# Design review: a nanobody against a deazaflavin-dependent nitroreductase

The target was a bacterial deazaflavin-dependent nitroreductase.

Target sequence: MLFGKEHVERYQATDGEEGHEWQGTTTLILTTKGRKSGLERSTPLIYRTDGGAYVVVASKGGDPDDPQWYKNLQADPEAGVQVKADRFRARARTASTEEKRRLWPHMAEVWPQYDEYQASTDRDIPVVLLEPVG

Starting nanobody (numbered sequentially, not by an antibody scheme): EVQLVESGGGLVQPGRSLTLSCAASGFPSPFAYMGWYRQAPGKQRELVAAIFLDTTTYADSVKGRFTISRDNAKNSIYLQMNSLRPEDTALYYCALNGADSPTVDDDGDDYWGQGTQVTVSS

Structure prediction before any mutation:
Amino acid sequence: MLFGKEHVERYQATDGEEGHEWQGTTTLILTTKGRKSGLERSTPLIYRTDGGAYVVVASKGGDPDDPQWYKNLQADPEAGVQVKADRFRARARTASTEEKRRLWPHMAEVWPQYDEYQASTDRDIPVVLLEPVG
Amino acid sequence: EVQLVESGGGLVQPGRSLTLSCAASGFPSPFAYMGWYRQAPGKQRELVAAIFLDTTTYADSVKGRFTISRDNAKNSIYLQMNSLRPEDTALYYCALNGADSPTVDDDGDDYWGQGTQVTVSS
């Protein structure tokens, strides 16, 4: 099983042959610009698709604080995305309340722990749409 | 606030065993990624073992000698360290990550304990 930095490295090196499928889910690599450092930061995330957008969840396991990648996107919504061998730019936006209500069940179908994460915090866990640009 | 408290370190002779413990508090979910890292003098911090759900991973240098386990009811992880060697001497850190994926996000989302010293010397 791949963890953290190794997951990103193997995913990128193998065009997702290693890392795309994980624990019965699929993952993408999101690359954001660090809002404080300016350096690129890459994170593997469970995803689903909705039309032409890629849907990810900023759950941080139910932590009361948002994950760094989400904070980075709030400062600069332009991101790099890799899905298997496909690498592209995307613009991130937070799902509206109505969109989250529709999309959350699809994310929890893939990773049921999302329901547990939301139940464990008062934070309204963001659902993020990564919309390809170009 | 998330706090991690390690214990169980000490001075032992080669070939002996130690059990490290790490108790986590303040994290709202039992599904966090948790692990043990170590840092020897003059070296970079390295992963020793990690656990998520029922899945574990180990550094090659400790496979077959170290075992990570988790007690979700106590929100704790353990590292059973058998057949200790002088090269296992290091400051051992517990880490917890509430990543949104099956793996660690960027390094800025990790929580770390203060560390517990393990010294293996004849």
């Amino acid at each position: 099983m791949l963890f953290g930095k190794e997951h990103v490295e193997r995913y990128q090196a193998t065009d997702g042959e290693e890392g795309h499928e994980w624990q019965g889910t699929t993952t993408l690599i999101l690359t954001t610009k660090g809002r404080k450092s300016g350096l690129e930061r890459s994170t593997p995330l469970i995803y689903r698709t909705d039309g032409g957008a890629y849907v990810v969840v900023a759950s941080k396991g139910g932590d009361p604080d948002d994950p760094q990648w989400y904070k980075n996107l709030q400062a600069d919504p332009e991101a790099g995305v890799q899905v298997k061998a496909d690498r592209f730019r995307a613009r991130a936006r937070t799902a509206s309340t109505e969109e989250k209500r529709r999309l959350w069940p699809h994310m929890a179908e893939v990773w049921p722990q999302y329901d547990e994460y939301q139940a464990s915090t008062d934070r309204d866990i963001p659902v993020v749409l990564l919309e390809p640009v170009g | 606030e998330v706090q991690l408290v390690e214990s169980g370190g000490g001075l032992v002779q080669p070939g002996r065993s130690l059990t490290l413990s790490c108790a986590a508090s303040g994290f709202p979910s039992p599904f966090a990624y948790m692990g043990w890292y170590r840092q020897a003098p003059g070296k970079q911090r390295e992963l020793v073992a990690a656990i998520f759900l029922d899945t574990t991973t180990y550094a090659d240098s400790v496979k077959g000698r170290f075992t990570i386990s988790r007690d979700n009811a106590k929100n704790s992880i353990y590292l059973q360290m058998n057949s200790l060697r002088p090269e296992d001497t290091a400051l051992y850190y517990c880490a917890l990550n509430g990543a949104d994926s099956p793996t660690v996000d960027d390094d800025g989302d990790d929580y770390w304990g203060q560390g517990t010293q393990v010294t293996v010397s004849s």

All structures and binding effects described here were computed, and would need experiments to confirm them.

## 1. P102A

The predicted change in binding for P102A was a decrease, so the starting design remained the template, the best design so far. Pro102, in the binder's CDR3 loop, had rested against target Trp22, and the alanine mutant could not be placed reliably on the target. Proline offers a nonpolar ring and restricts the backbone, and losing either property could have mattered.

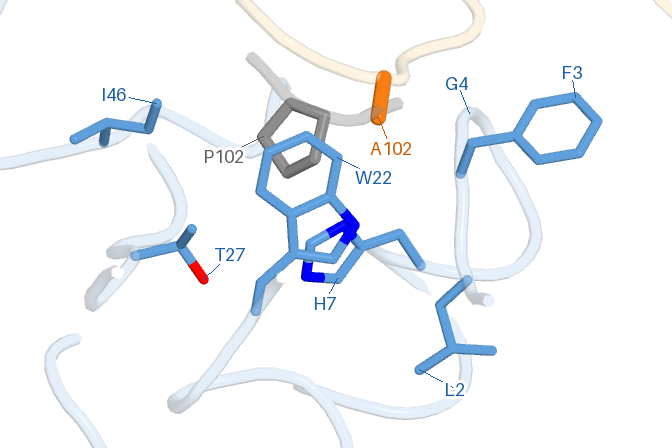
P102A, with the old side chain in gray, the new one in orange and target residues, including Phe3, His7 and Trp22, in blue. In every panel, a dashed line is a polar contact in that particular model; a bond that most other predictions lack is treated as absent in the text.

## 2. D110L

According to the prediction, the D110L mutant bound the target better than the template. Neither residue at this CDR3 position made lasting contact with the target. Elsewhere, binder Phe31 lost contact with target Glu116 and Tyr117, and binder Phe52 with target Trp111. These changes did not explain the gain, though removing a charge from a very acidic loop may have altered how it settled. D110L was carried forward.

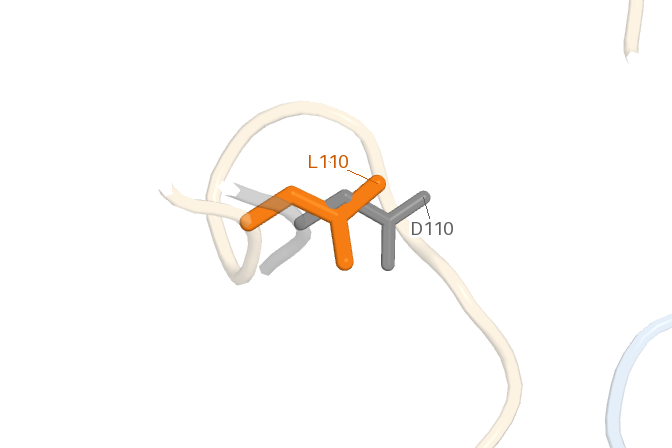
D110L, with no target residue near enough to be drawn.

## 3. P102A with Leu110 present

The P102A mutant's predicted affinity sank far below that of the new template. Here binder Pro102 had been nestled among target His7, Trp22, Pro44 and Ile46, and alanine again left no dependable binding pose. A lone methyl group probably could not fill this largely nonpolar patch or hold the loop as the ring did.

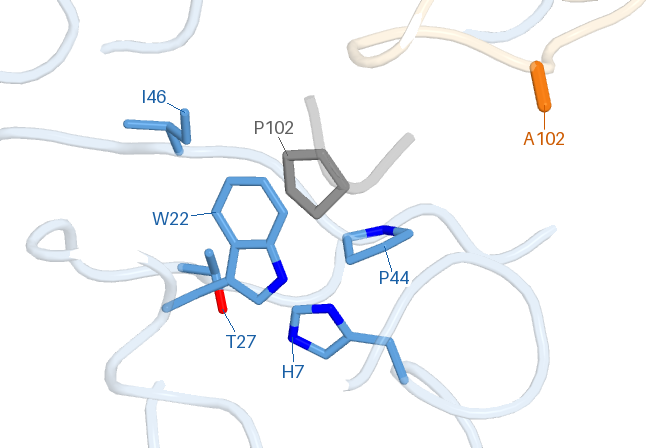
P102A overlaid on the template's pose, near target His7, Trp22, Pro44 and Ile46.

## 4. Y33F, L53D and T55K

For Y33F, L53D and T55K together, the computed effect was weaker binding, and the template was kept. In the binder's CDR1, Phe33 did not maintain the contact Tyr33 had made with target Phe3. In CDR2, Asp53 traded leucine's contact with target Met1 for a hydrogen bond to Gln113, while Lys55 lay against target Met1 and Gln23 instead of Met1 and Phe3. Binder Thr103 also gained contact with target Pro44. Reduced coverage of target Phe3 was a plausible cost, but no single mutation could be blamed.

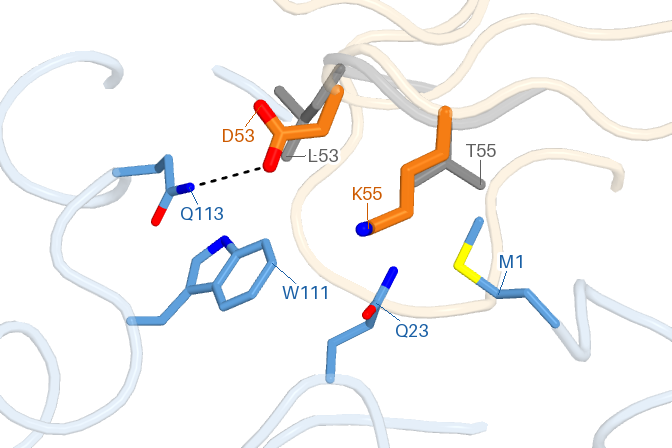
L53D and T55K, with the old binder overlaid on the new pose, near target Met1, Gln23, Trp111 and Gln113.

## 5. Y33F, D100N and S101D

The mutant combining Y33F, D100N and S101D was predicted to bind far worse than the template, and was dropped. Binder Tyr33 had met target Phe3, while in CDR3, Asp100 had grazed target Trp111 and Tyr117, and Ser101 target Trp22 and Tyr117. No reliable pose emerged for the mutant. A new carboxylate at position 101 may have been poorly solvated beside aromatic rings, although its effect was not isolated.

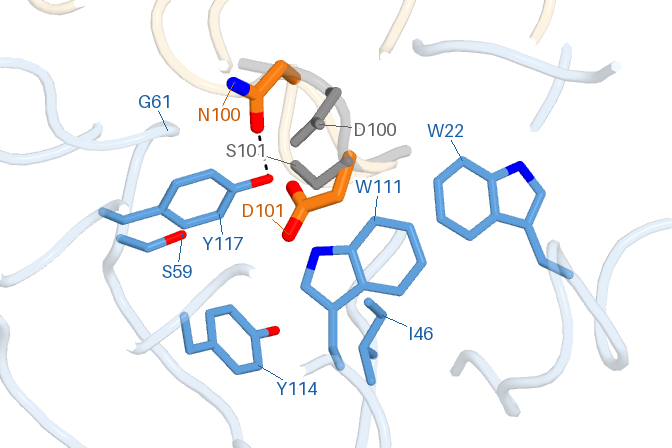
D100N and S101D, with target residues including Trp22, Trp111 and Tyr117.

## 6. P102V

With P102V, modelled affinity fell far below the template's, and proline stayed. The binder's fit against target His7, Trp22, Pro44 and Ile46 gave way to an uncertain placement. Valine is nonpolar and close to proline in size, which suggested that the site depended on the ring's shape or backbone constraint more than on hydrophobicity alone.

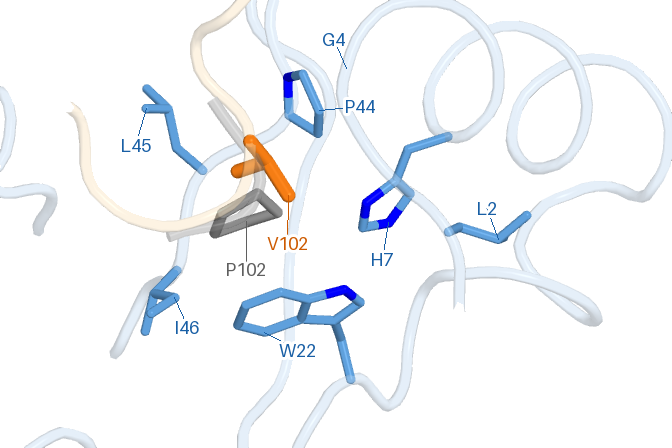
P102V, with target residues including His7, Trp22, Pro44 and Ile46.

## 7. Y111L

The predicted change for Y111L was a large decrease in binding, and it was not adopted. Binder Tyr111, at the end of CDR3, had leaned on target Asp63 and formed a hydrogen bond with it. The leucine mutant had no trustworthy pose. Leucine lacks both the flat ring and the hydroxyl, which probably made it a poor partner for this acidic loop residue.

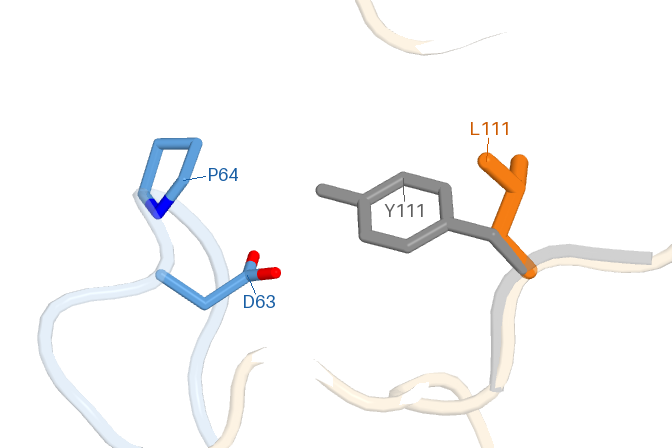
Y111L overlaid on the template's pose, beside target Asp63 and Pro64.

## 8. D100N

According to the prediction, the D100N mutant bound about as well as the template, which was retained. Binder Asp100 had only skimmed target Trp111 and Tyr117, whereas Asn100 settled against Tyr117. The negative charge therefore seemed dispensable when size and polarity were preserved. This also pointed to Y33F, S101D or the combination as the source of the loss in mutant 5.

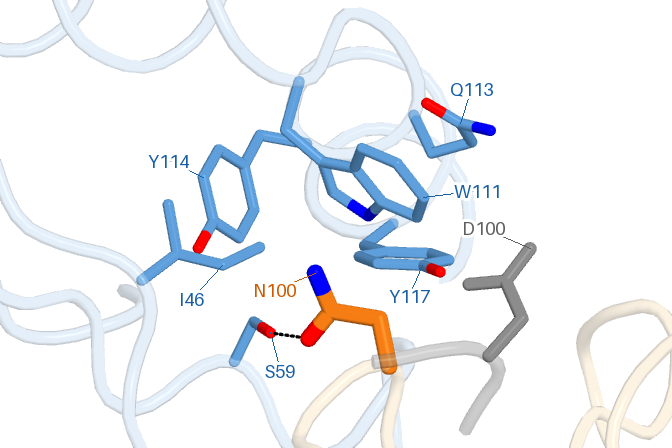
D100N, with target residues including Ser59, Trp111 and Tyr117.

## 9. L53D, T103S and D107E

With L53D, T103S and D107E, computed affinity rose above the template's, and all three were carried forward. Binder Asp53 kept leucine's contact with target Met1. In CDR3, Ser103 lightly brushed target Thr43, Pro44 and Leu45, where threonine had brushed Gly4, Thr43 and Pro44. Binder position 107 had no stable contact before or after.

The pose shifted, and binder Asp100 gained a backbone hydrogen bond to target Tyr117. The benefit may have come from this repositioning, but it could not be assigned to one mutation.

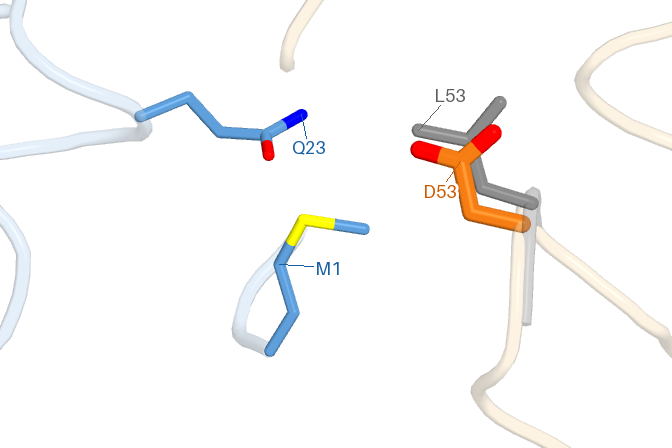
L53D, beside target Met1 and Gln23.

## 10. Y33F, D100S and S103D

The modelled result of Y33F, D100S and S103D was a large drop in binding, leaving the template unchanged. Binder Tyr33 had contacted target Phe3, and binder Asp100 had lain against target Trp111, with backbone hydrogen bonds to it and to Tyr117. The mutant could not be positioned with confidence. Binder Ser103 had sat at the edge of the target's Thr43 to Leu45 strand, and this uncharged stretch may have suited aspartate poorly, though the other mutations could also have contributed.

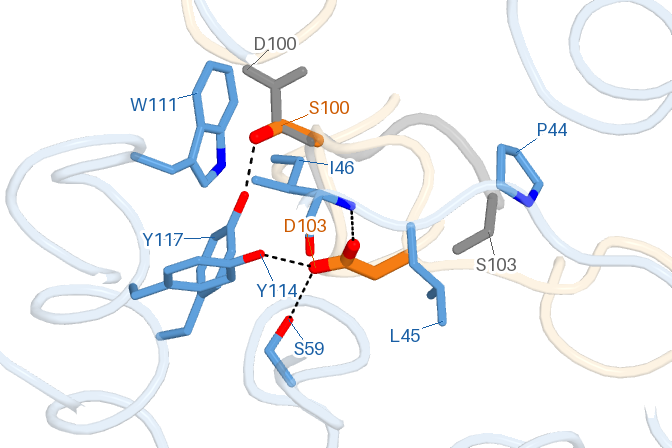
D100S and S103D, with target residues including Pro44, Leu45, Trp111 and Tyr117.

## 11. F52V, A99Q and P102S

The mutant carrying F52V, A99Q and P102S was predicted to bind far more weakly than the template, and was set aside. Binder Phe52 had covered target Met1, Phe3 and Trp22, and binder Ala99 had touched target Lys60. Binder Pro102 had fitted against target Trp22, Pro44 and Ile46, with a main-chain hydrogen bond to Gly4. No convincing pose remained. Given the earlier single mutants, losing the proline may have been enough, so little could be learned about the other two mutations.

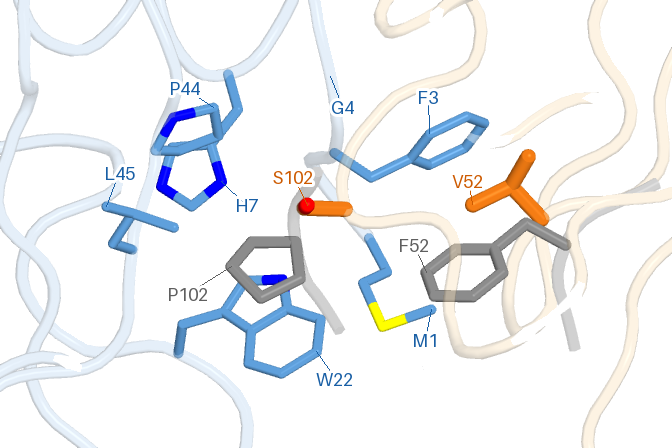
P102S and F52V overlaid on the template's pose, near target Met1, Phe3, Trp22 and Pro44.

## 12. A99I, D100P and P102G

Expected affinity for the A99I, D100P and P102G mutant sank far below that of the template, which stood. The original binder residues had engaged target Lys60, Trp111 and Tyr117, and the patch around Trp22, whereas the mutant's placement was unresolved. Proline at 100 removed a backbone hydrogen-bond donor, and glycine at 102 replaced a rigid residue with a flexible one. Together with the bulkier Ile99, they probably changed the shape of CDR3.

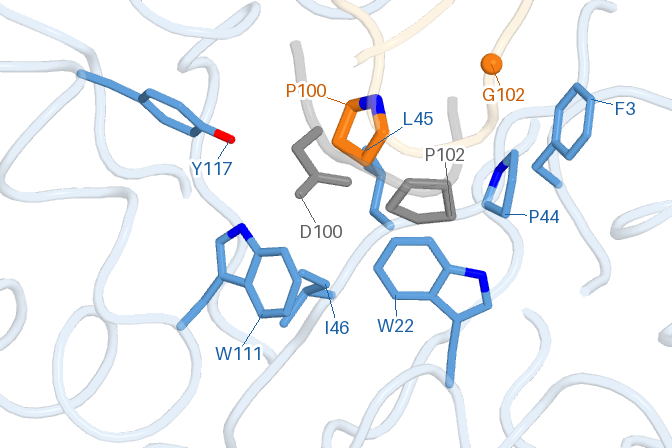
D100P and P102G overlaid on the template's pose, near target Trp22, Pro44, Trp111 and Tyr117.

## 13. Y33F, T57S and A99I

The computed change for Y33F, T57S and A99I was a large decrease in binding, and the set was discarded. Binder Tyr33 and Ala99 had contacted target Phe3 and Lys60 respectively, while Thr57 in CDR2 had no consistent partner. The mutant lacked a reliable pose even with its Pro102 intact. Crowding beside target Lys60 and loss of the tyrosine hydroxyl were both possible causes.

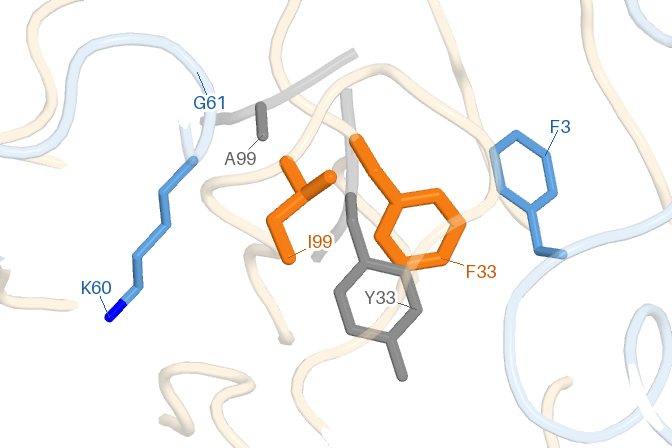
A99I and Y33F, with target Phe3, Lys60 and Gly61.

## 14. D109Q

According to the prediction, the D109Q mutant bound far worse than the template, so aspartate was kept. Asp109 in the binder's CDR3 had sat against target Lys60, Pro67 and Gln68, forming a salt bridge with Lys60 and a hydrogen bond to the backbone of Gln68. Glutamine yielded no credible pose. Being longer and neutral, it probably could not reproduce the short carboxylate's fit against the target backbone.

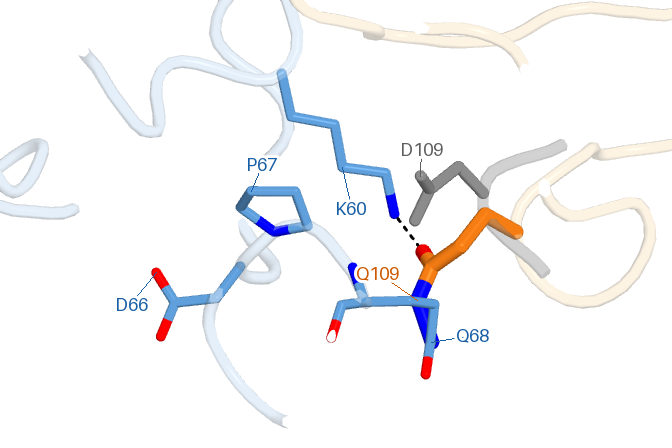
D109Q, with target Lys60, Asp66, Pro67 and Gln68.

## 15. T57S, G98N and S101A

With T57S, G98N and S101A, predicted affinity climbed above the template's, and this mutant became the template. In the binder's CDR3, Gly98 had made no steady contact, but Asn98 lay against target Asp63, hydrogen-bonded to it and formed a main-chain hydrogen bond with target Gly61. Binder Ala101 sat against target Trp22, which serine had only grazed, and binder Ser57 just reached target Phe3.

Elsewhere, binder Asn97 gained a hydrogen bond to target Lys60, and binder Asp100 exchanged its backbone hydrogen bond to target Tyr117 for close packing. Binder Pro102 gained target His7 and lost Ile46. Binder Asp109 lost its salt bridge to target Lys60, suggesting that charge pairing was not its whole role. An amide beside an acid and a methyl beside an indole both made chemical sense, but neither mutation was tested alone.

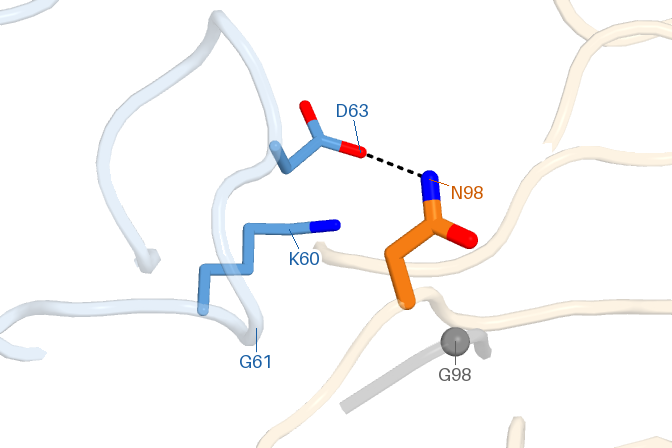
G98N, with target Lys60, Gly61 and Asp63.

## 16. T55R

The predicted effect of T55R was reduced binding, and threonine stayed. Binder Thr55 had rested on target Phe3, whereas arginine lay against target Met1. Binder Ser103 lost a hydrogen bond to target Thr43 while gaining contact with Pro44, and binder Pro102 regained target Ile46. As with lysine in mutant 4, a long basic side chain gave up target Phe3, which may have contributed to the decline.

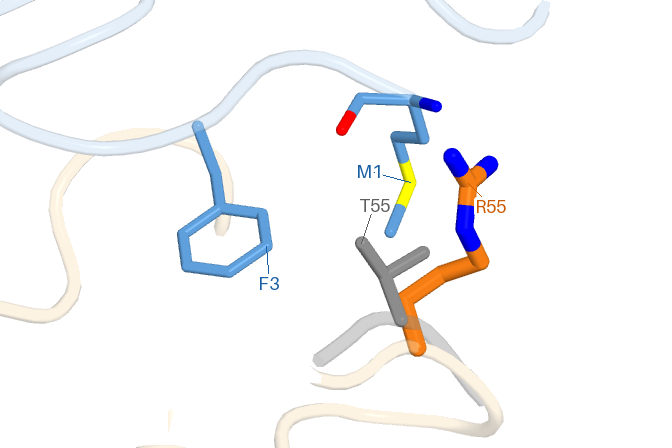
T55R, beside target Met1 and Phe3.

## 17. A99V

The A99V mutant was computed to bind less well than the template, and was not kept. Binder Ala99 had lightly touched target Lys60 and Gly61, and valine added only a glancing contact with target Tyr117. The contacts alone did not explain the loss. A branched side chain may have strained the loop, which would also fit the mutants containing Ile99.

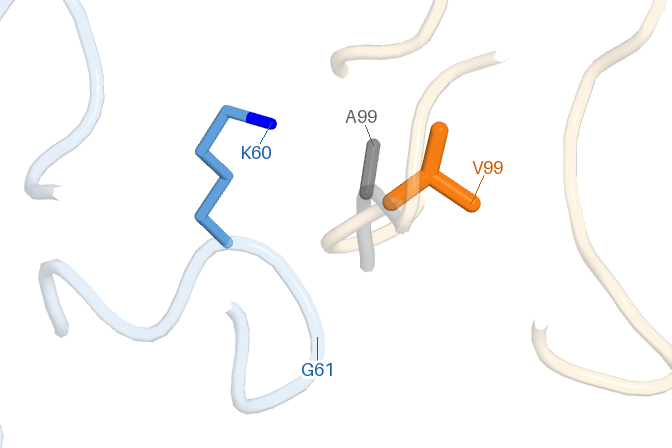
A99V, beside target Lys60 and Gly61.

## 18. S57A, A99I and D100P

For S57A, A99I and D100P, modelled affinity dropped far below that of the template, which was retained. Binder Ser57 had brushed target Phe3, and binder Ala99 target Lys60 and Gly61. Binder Asp100 had hydrogen-bonded to target Ser59 and lain against Tyr117. The mutant had no dependable pose. Added bulk next to a new proline plausibly distorted CDR3, although the individual effects were not separated.

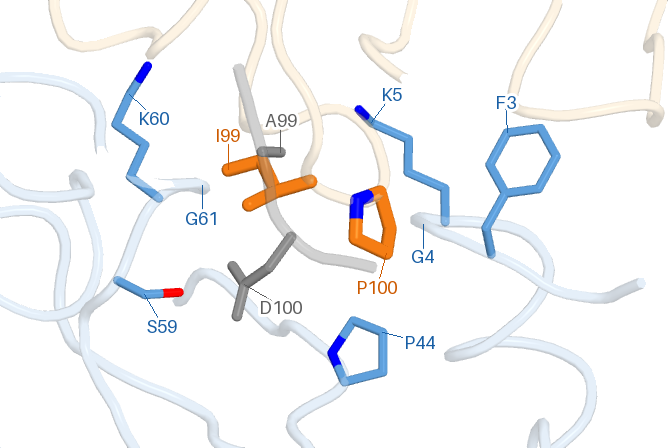
D100P and A99I overlaid on the template's pose, with target residues including Ser59, Lys60 and Gly61.

## The best design and what the target favored

Mutant 15 was the best overall, carrying L53D, T57S, G98N, S101A, T103S, D107E and D110L. It was predicted to bind far better than the starting design, with moderate confidence in its modelled interface.

Final sequence: EVQLVESGGGLVQPGRSLTLSCAASGFPSPFAYMGWYRQAPGKQRELVAAIFDDTTSYADSVKGRFTISRDNAKNSIYLQMNSLRPEDTALYYCALNNADAPSVDDEGDLYWGQGTQVTVSS

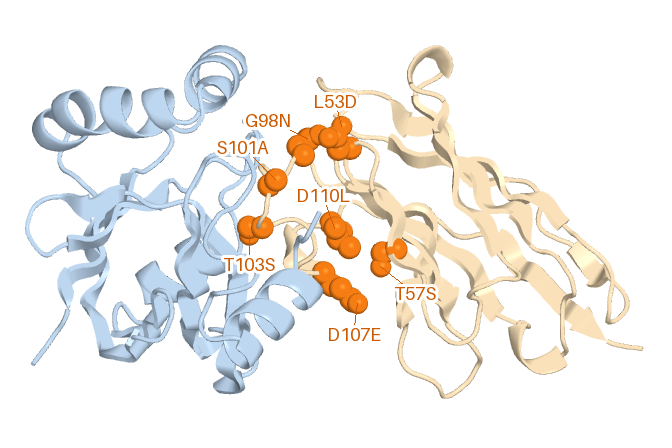
The whole final complex, with the target in pale blue, the binder in pale orange and side chains that differ from the start as orange spheres.

CDR3 carried most of the interface. The predictions most consistently favored proline at binder position 102, set against target Phe3, His7, Trp22 and Pro44. Single mutants also supported a short acidic residue at 109, facing target Lys60 and Gln68, and tyrosine at 111, facing target Asp63. Leucine was preferred to aspartate at 110 despite making no steady contact.

In the best design, binder Ala101 met target Trp22, and short polar side chains supplied hydrogen bonds: binder Asn97, Asn98, Asp100 and Ser103 to target Lys60, Asp63, Ser59 and Thr43 respectively. Binder Asp105, never mutated, formed a salt bridge with target Lys5. Outside CDR3, the aromatic Tyr33 and Phe52 and the small Thr55 gathered around target Phe3.

In the binder, the predictions disfavored the replacements tried for Pro102, Asp109 and Tyr111, side chains larger than alanine at 99, and long basic ones at 55. Y33F, D100P and aspartate at 101 or 103 appeared only in combinations that lost ground, so the case against each was less certain. Overall, they favored nonpolar contact around target Phe3 and Trp22, and well-placed hydrogen-bonding groups along the target's Ser59 to Gln68 stretch.